Q: A tryptophan on one helix marks this site on SycN, a type III secretion chaperone from Bordetella.

The target sequence is: MNTADRALHQFGQDIGIEGLAFGPSGSASLALSNGRRLGVECVAGAALVHLAQRVERDAASVLLAAWKRAHGQRGSAASIQTSLWSEGSEDWIVAQTRLPERSLDAAALRLAVLGLTNWLDRLEA

The starting 84-residue minibinder is: MRLSLEDFVRRLLEEMEPFYTVDVERAIDALREVMSSGGRIRRARIWLFDRERNTWLLLNIVFEPDGSGGFRLIRIWQETFPAQ

The two are predicted to dock like this:
């Protein structure tokens, strides 16, 4: 069990999920009770952590608002990338951050998720 | 998504013009060239220049045919690169 596996497993236990693990593709995902989806993917020495929220209004407007906000606050929120993912009739606004794999632990994952949560919460306001 | 993919992307580029140097119609022409390519999953790349931060922005658009002669978006995101 490598560093990322241990971090994810412990993070899962911290939030009440037993056996949280990466699948064969190196990714893990959760549906959260508030309708958001959390994903973690290990690639090229990093962990990509994302939080996705279903868009309930015009997707172009939501994406532009996210990008304009990030542009104006680039220095303070430099690690959060936003994107739009479409699945059938549903659009998802996705906030993502990157963590170095070599220092990945459950605390780092928790802080990343908190930051993404706060970012998405402010986008809704 | 109610707009065609082309109209969606045009709207995004037009709204980004205050912050970035971009030729919207030339970028849309490039998107159309990707729409004419083979394969199911297609990826257009549109470069914009952030004059204020002296950085390049790469807009990535992944899409597929919708089965009715149009296209539907799969993902869209941006990446930044320093100019120097």
């Amino acid at each position: 069990m490598n560093t990322a596996d241990r971090a994810l497993h412990q993070f899962g236990q911290d939030i009440g999920i037993e056996g949280l693990a990466f699948g064969p593709s190196g990714s893990a995902s959760l549906a959260l009770s508030n309708g958001r989806r959390l994903g973690v993917e290990c690639v090229a020495g990093a962990a990509l952590v994302h939080l996705a929220q279903r868009v309930e209004r015009d997707a172009a407007s939501v994406l532009l608002a996210a990008w304009k906000r990030a542009h104006g606050q680039r220095g303070s929120a430099a690690s959060i990338q936003t994107s739009l993912w479409s699945e059938g009739s549903e659009d998802w606004i996705v906030a993502q951050t990157r963590l170095p794999e070599r220092s990945l632990d459950a605390a780092a994952l928790r802080l990343a998720v908190l930051g993404l949560t706060n970012w998405l919460d402010r986008l809704e306001a | 998504m109610r707009l065609s993919l082309e109209d969606f992307v045009r709207r995004l580029l037009e709204e980004m013009e205050p912050f970035y140097t971009v030729d919207v119609e030339r970028a849309i022409d490039a998107l159309r060239e990707v729409m004419s390519s083979g394969g199911r999953i297609r990826r257009a790349r549109i470069w914009l220049f952030d004059r204020e931060r002296n950085t390049w922005l790469l807009l990535n658009i992944v899409f597929e045919p919708d089965g009715s002669g149009g296209f539907r978006l799969i993902r869209i995101w941006q990446e930044t690169f320093p100019a120097q």

How does the binder meet that tryptophan?

A: Target W67 lies against binder M16, L59, I76 and Q78. The binder's first helix runs along the target helix from A60 to H71, while its third strand pairs with the target backbone at L84 and S86. All structures and binding effects here are computed predictions, not measurements.

Q: The starting design is our baseline. The first step is T21->E, at a binder loop position with no steady target contact. Does it reduce affinity?

A: No, predicted affinity seems steady, so the baseline stays. E21 makes no lasting contact either, which probably explains the indifference, although binder R53 loses a hydrogen bond to target H71.

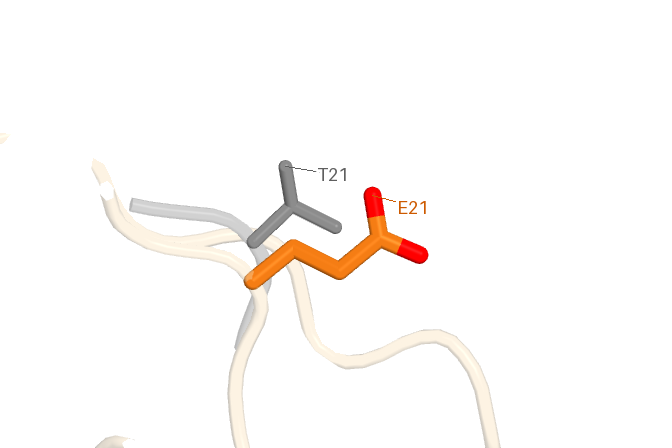
T21->E, with the old side chain gray and the new one orange; target residues are blue in close-ups, but none is near enough here. Here and below, any dashes link polar atoms that lie close in one sampled model; only those that persist from model to model count as bonds in the text.

Q: Binder E15, in the first helix, rests on target L64 and forms a salt bridge with K68. Is the effect of E15->D positive, negative or null?

A: Negative, by prediction, and the edit is dropped. D15 keeps L64 but loses the bridge, and binder R11 and L12 lose some packing. Aspartate is one carbon shorter and may let the helix seat less well in this design.

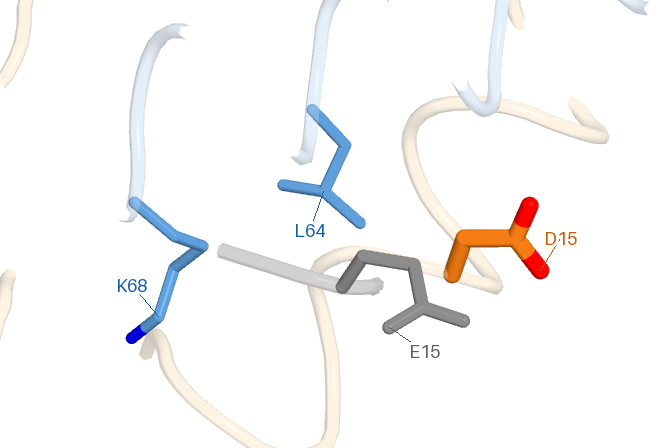
E15->D beside target L64 and K68.

Q: Binder loop residue Y20 touches target H71, and binder I74 pairs backbones with target S86. Does Y20->D + I74->P give a stronger binder, a weaker one or no change?

A: A far weaker one is predicted, so both edits are discarded. The variant cannot be placed on the target with confidence, leaving its contacts unknown. Proline lacks the amide hydrogen used in strand pairing, and aspartate removes an aromatic ring; either could be responsible.

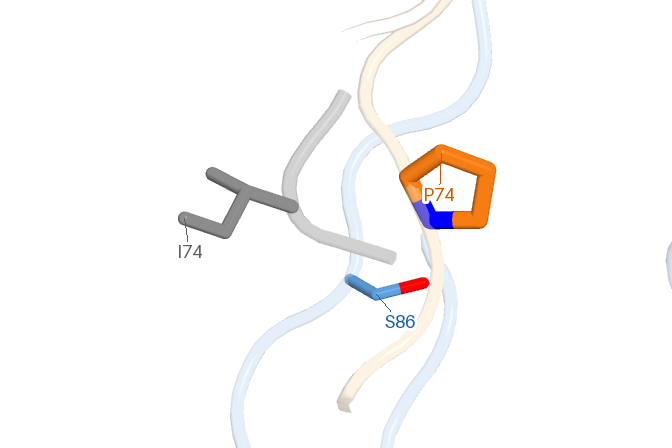
I74->P near target S86, with the variant overlaid on the earlier design's pose.

Q: Binder F19 lies against target K68 and H71. Binder loop residue R53 touches and hydrogen-bonds to H71, close to the positive target R74. Which way does F19->L + R53->Y shift affinity?

A: Upward; predicted affinity rises, and this becomes the baseline. L19 keeps only H71. Y53 hydrogen-bonds to the H71 backbone and rests against both H71 and R74. Trading charge repulsion for ring packing plausibly helps, but neither edit is tested alone.

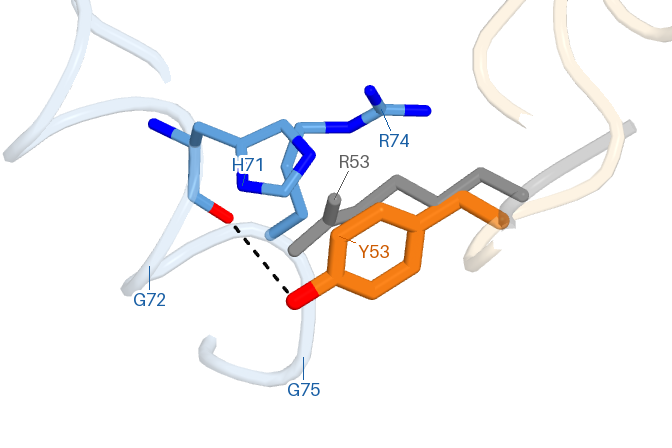
R53->Y with target H71, G72, R74 and G75.

Q: Binder R11, in the first helix, forms a salt bridge with target D58, touches A60 and hydrogen-bonds to S61. Which binds more tightly, the R11->D variant or the baseline?

A: The baseline is predicted to, and it stays. D11 holds none of those contacts, and binder L12 loses target L63. A short, negative side chain probably suits the neighborhood of the acidic D58 poorly.

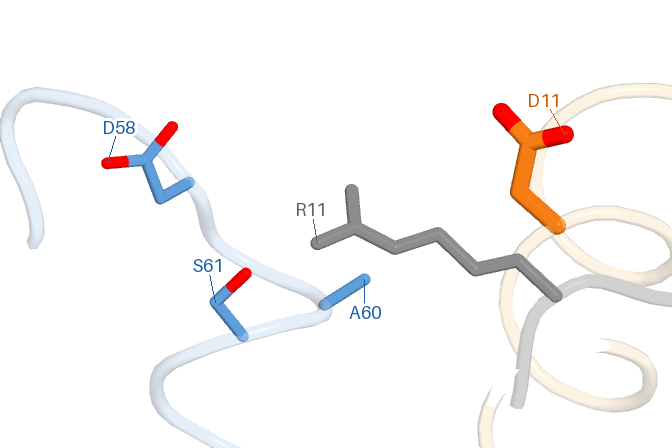
R11->D with target D58, A60 and S61.

Q: Binder L19 touches target H71. Binder I76, in the third strand, contacts target W67 and L84 and pairs with the L84 backbone. Does L19->F + I76->V reduce affinity?

A: Yes, predicted affinity decreases, and neither edit is kept. F19 touches K68 instead of H71. V76 retains W67 and the backbone bond but trades L84 packing for target L63, which binder L12 loses. The smaller valine may fill this space less well, though the reversal at 19 could also contribute.

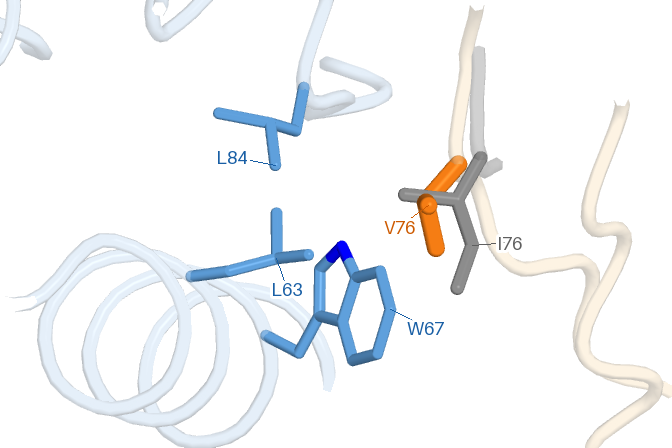
I76->V among target L63, W67 and L84.

Q: In the baseline, binder loop residue R2 forms a salt bridge with target D91, while binder E15 still meets target L64 and K68. Is R2->N + E15->H positive, negative or null?

A: Strongly negative in the predictions, so the baseline holds. N2 has no steady contact, and H15 keeps only L64. Nearby, binder L12 loses target L64, binder L19 moves from target H71 to K68, and binder I76 gains target L63. Lost charge pairing and shifted packing may both matter, but the edits cannot be separated.

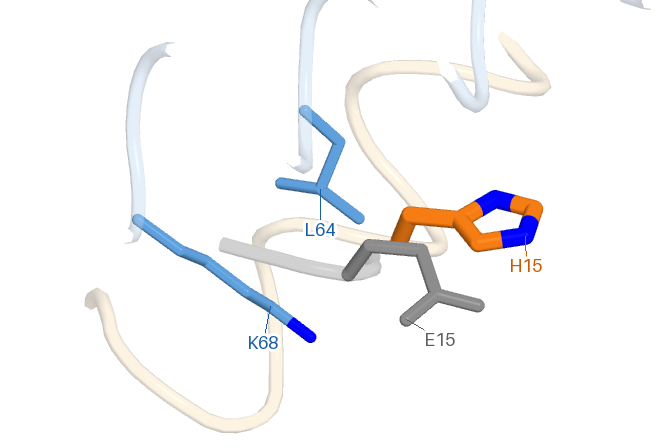
E15->H beside target L64 and K68.

Q: Binder R11 engages target D58, A60 and S61, and binder L19 touches target H71. Where does R11->K + L19->T belong: stronger, weaker or no change?

A: Weaker, as modelled, and the pair is set aside. K11 and T19 keep the same partners, so the contacts do not explain the drop.

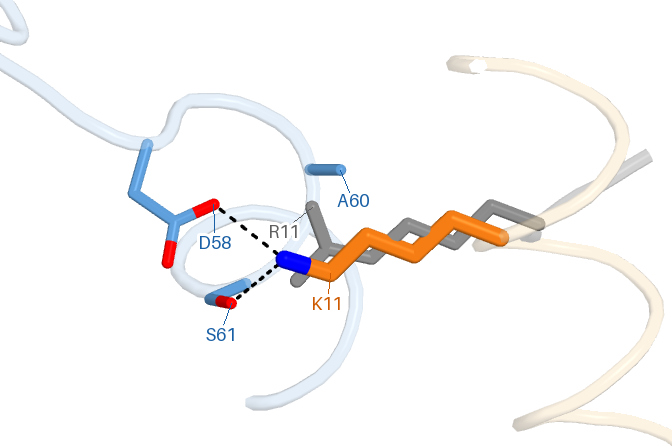
R11->K with target D58, A60 and S61.

Q: R2->K changes the binder arginine that pairs with target D91. In which direction does affinity move?

A: Neither; predicted affinity is about the same, and R2 stays. K2 has no steady target contact, suggesting that this salt bridge contributes little.

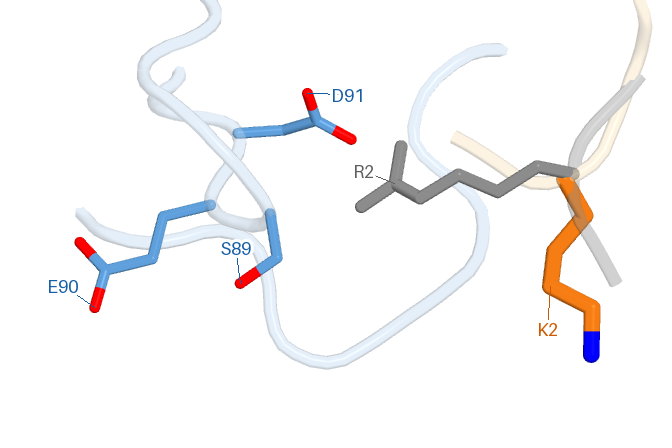
R2->K near target S89, E90 and D91.

Q: Binder L12, in the first helix, sits against target A60, L63 and L64. Which binds more tightly, the L12->I variant or the baseline?

A: The variant is predicted to, and it becomes the baseline. I12 keeps A60 and L64, while binder I76 takes over L63. Isoleucine is the same size but branches nearer the backbone, which may let helix and strand share this hydrophobic patch more snugly.

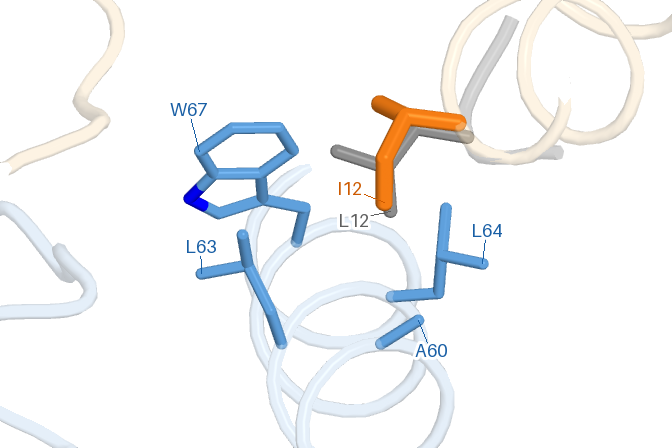
L12->I among target A60, L63, L64 and W67.

Q: Binder I12 now covers target A60 and L64, and binder Q78, in the third strand, touches target W67. Does I12->A + Q78->N reduce affinity?

A: Yes, predicted affinity falls sharply, and both edits are dropped. A12 only grazes L64 and W67, and binder I76 loses target L63. N78 keeps W67 and makes a backbone hydrogen bond to target Q81. Lost hydrophobic bulk at 12 is a plausible cause, though this step does not isolate it.

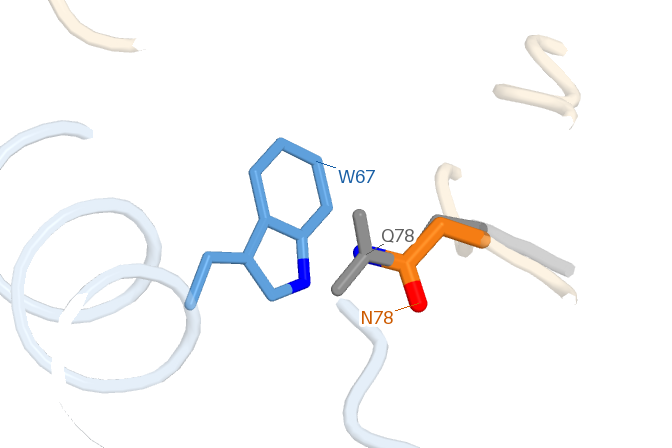
Q78->N beside target W67.

Q: Binder M1 has no steady target contact, and binder T55, in the second strand, hydrogen-bonds to target R74. Is M1->D + T55->E positive, negative or null?

A: Positive, by prediction, and the pair joins the baseline. D1 also lacks a steady partner, while E55 forms a salt bridge with R74. Complementing that positive charge is a likely reason, although a contribution from D1 cannot be excluded.

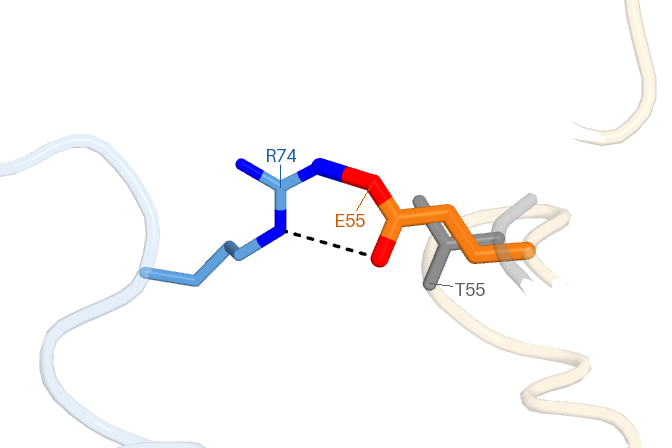
T55->E beside target R74.

Q: Binder E15 still touches target L64 and bridges to K68; binder V34, in the second helix, has no lasting target contact. Is E15->D + V34->A stronger, weaker or no change?

A: No clear change is predicted, so the baseline stands. D15 keeps L64 without the bridge, A34 makes no steady contact, and binder Y20 loses target H71. Unlike in the earlier E15->D step, binder residues 11 and 12 keep their packing, which may explain the tolerance.

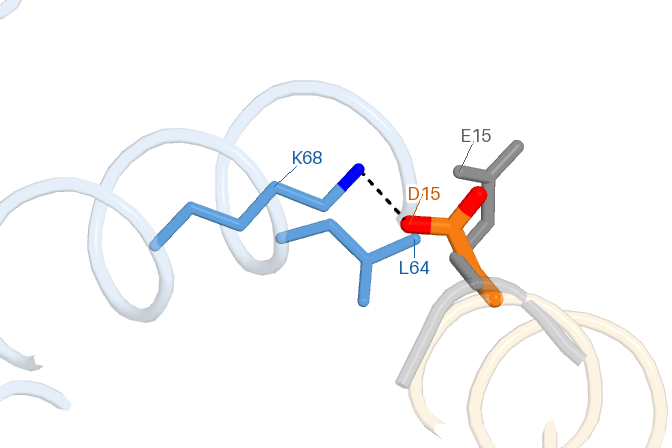
E15->D with target L64 and K68.

Q: Binder R2 pairs with target D91, and binder I76 contacts target L63, W67 and L84. Which way does R2->N + I76->L shift affinity?

A: Downward; predicted affinity drops steeply, and neither edit is kept. N2 loses the bridge. L76 retains L63, W67 and the backbone bond to L84, but loses its packing against L84. Since R2->K sheds the same bridge harmlessly, shape at 76 is a suspect, yet both variants containing N2 fare very poorly, so the cause stays open.

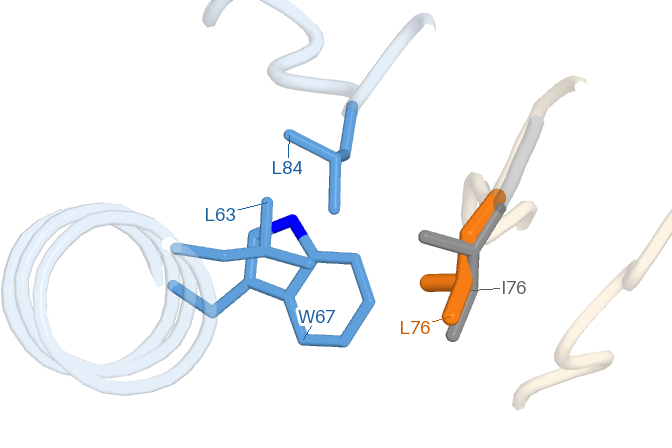
I76->L among target L63, W67 and L84.

Q: Binder E17 is in the first helix but has no steady target contact. Which binds more tightly, the E17->A variant or the baseline?

A: Neither; they look equivalent in the predictions, and E17 stays. A17 finds no target partner either, so this position probably matters little to the interface.

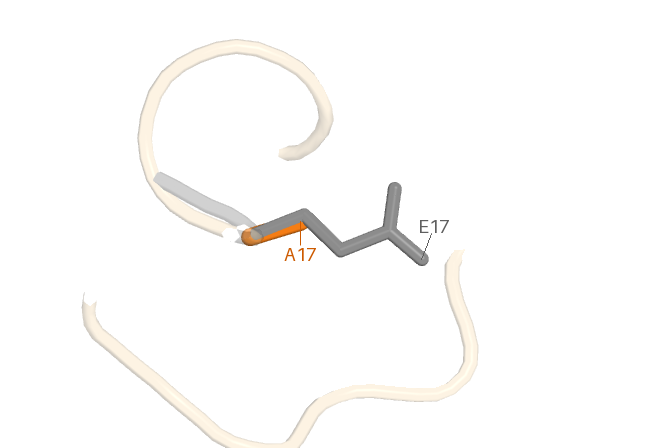
E17->A, with no target residue close enough to draw.

Q: With binder E15 against target L64 and bridged to K68, does E15->D alone reduce the present baseline's affinity?

A: No, predicted affinity seems steady, and the baseline is unchanged. This time D15 keeps both L64 and the bridge, and binder Q78 gains a backbone hydrogen bond to target Q81. The same edit hurts the starting design, so its cost appears to depend on the surrounding sequence.

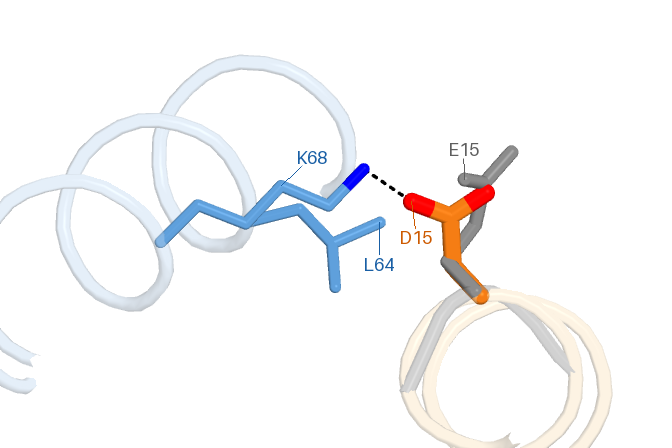
E15->D next to target L64 and K68.

Q: Which design is best overall?

A: The one carrying M1->D + L12->I + F19->L + R53->Y + T55->E. It is predicted to bind far better than the start, with a confidently modelled interface.

Its sequence is: DRLSLEDFVRRILEEMEPLYTVDVERAIDALREVMSSGGRIRRARIWLFDREYNEWLLLNIVFEPDGSGGFRLIRIWQETFPAQ

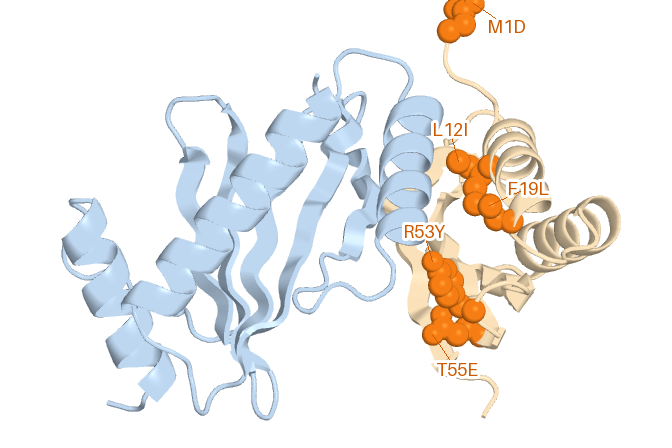
The whole final complex, with the target pale blue, the binder pale orange and side chains that differ from the start as orange spheres.

Q: What does this target want from a binder?

A: The predictions favor closely fitted hydrophobic side chains over target A60, L63, L64, W67 and L84, supplied by binder F8, I12, M16, L59, L73 and I76. Isoleucine beats leucine at 12, and both paired edits that replace I76 lose ground. Alongside, binder 74 and 76 pair backbones with the target strand.

At the edges, they favor arginine at binder 11 facing target D58, and an acid at binder 15 near target K68, with glutamate the safer choice. Binder L19, Y20, D50 and Y53 surround target H71, while target R74 appears to suit tyrosine at binder 53 and glutamate at 55.

The clearest thing to avoid is aspartate at binder 11. On the less certain evidence of paired edits, the predictions also disfavor proline in the pairing strand, a tiny side chain at 12, histidine at 15, asparagine at 2 and a positive charge beside target R74.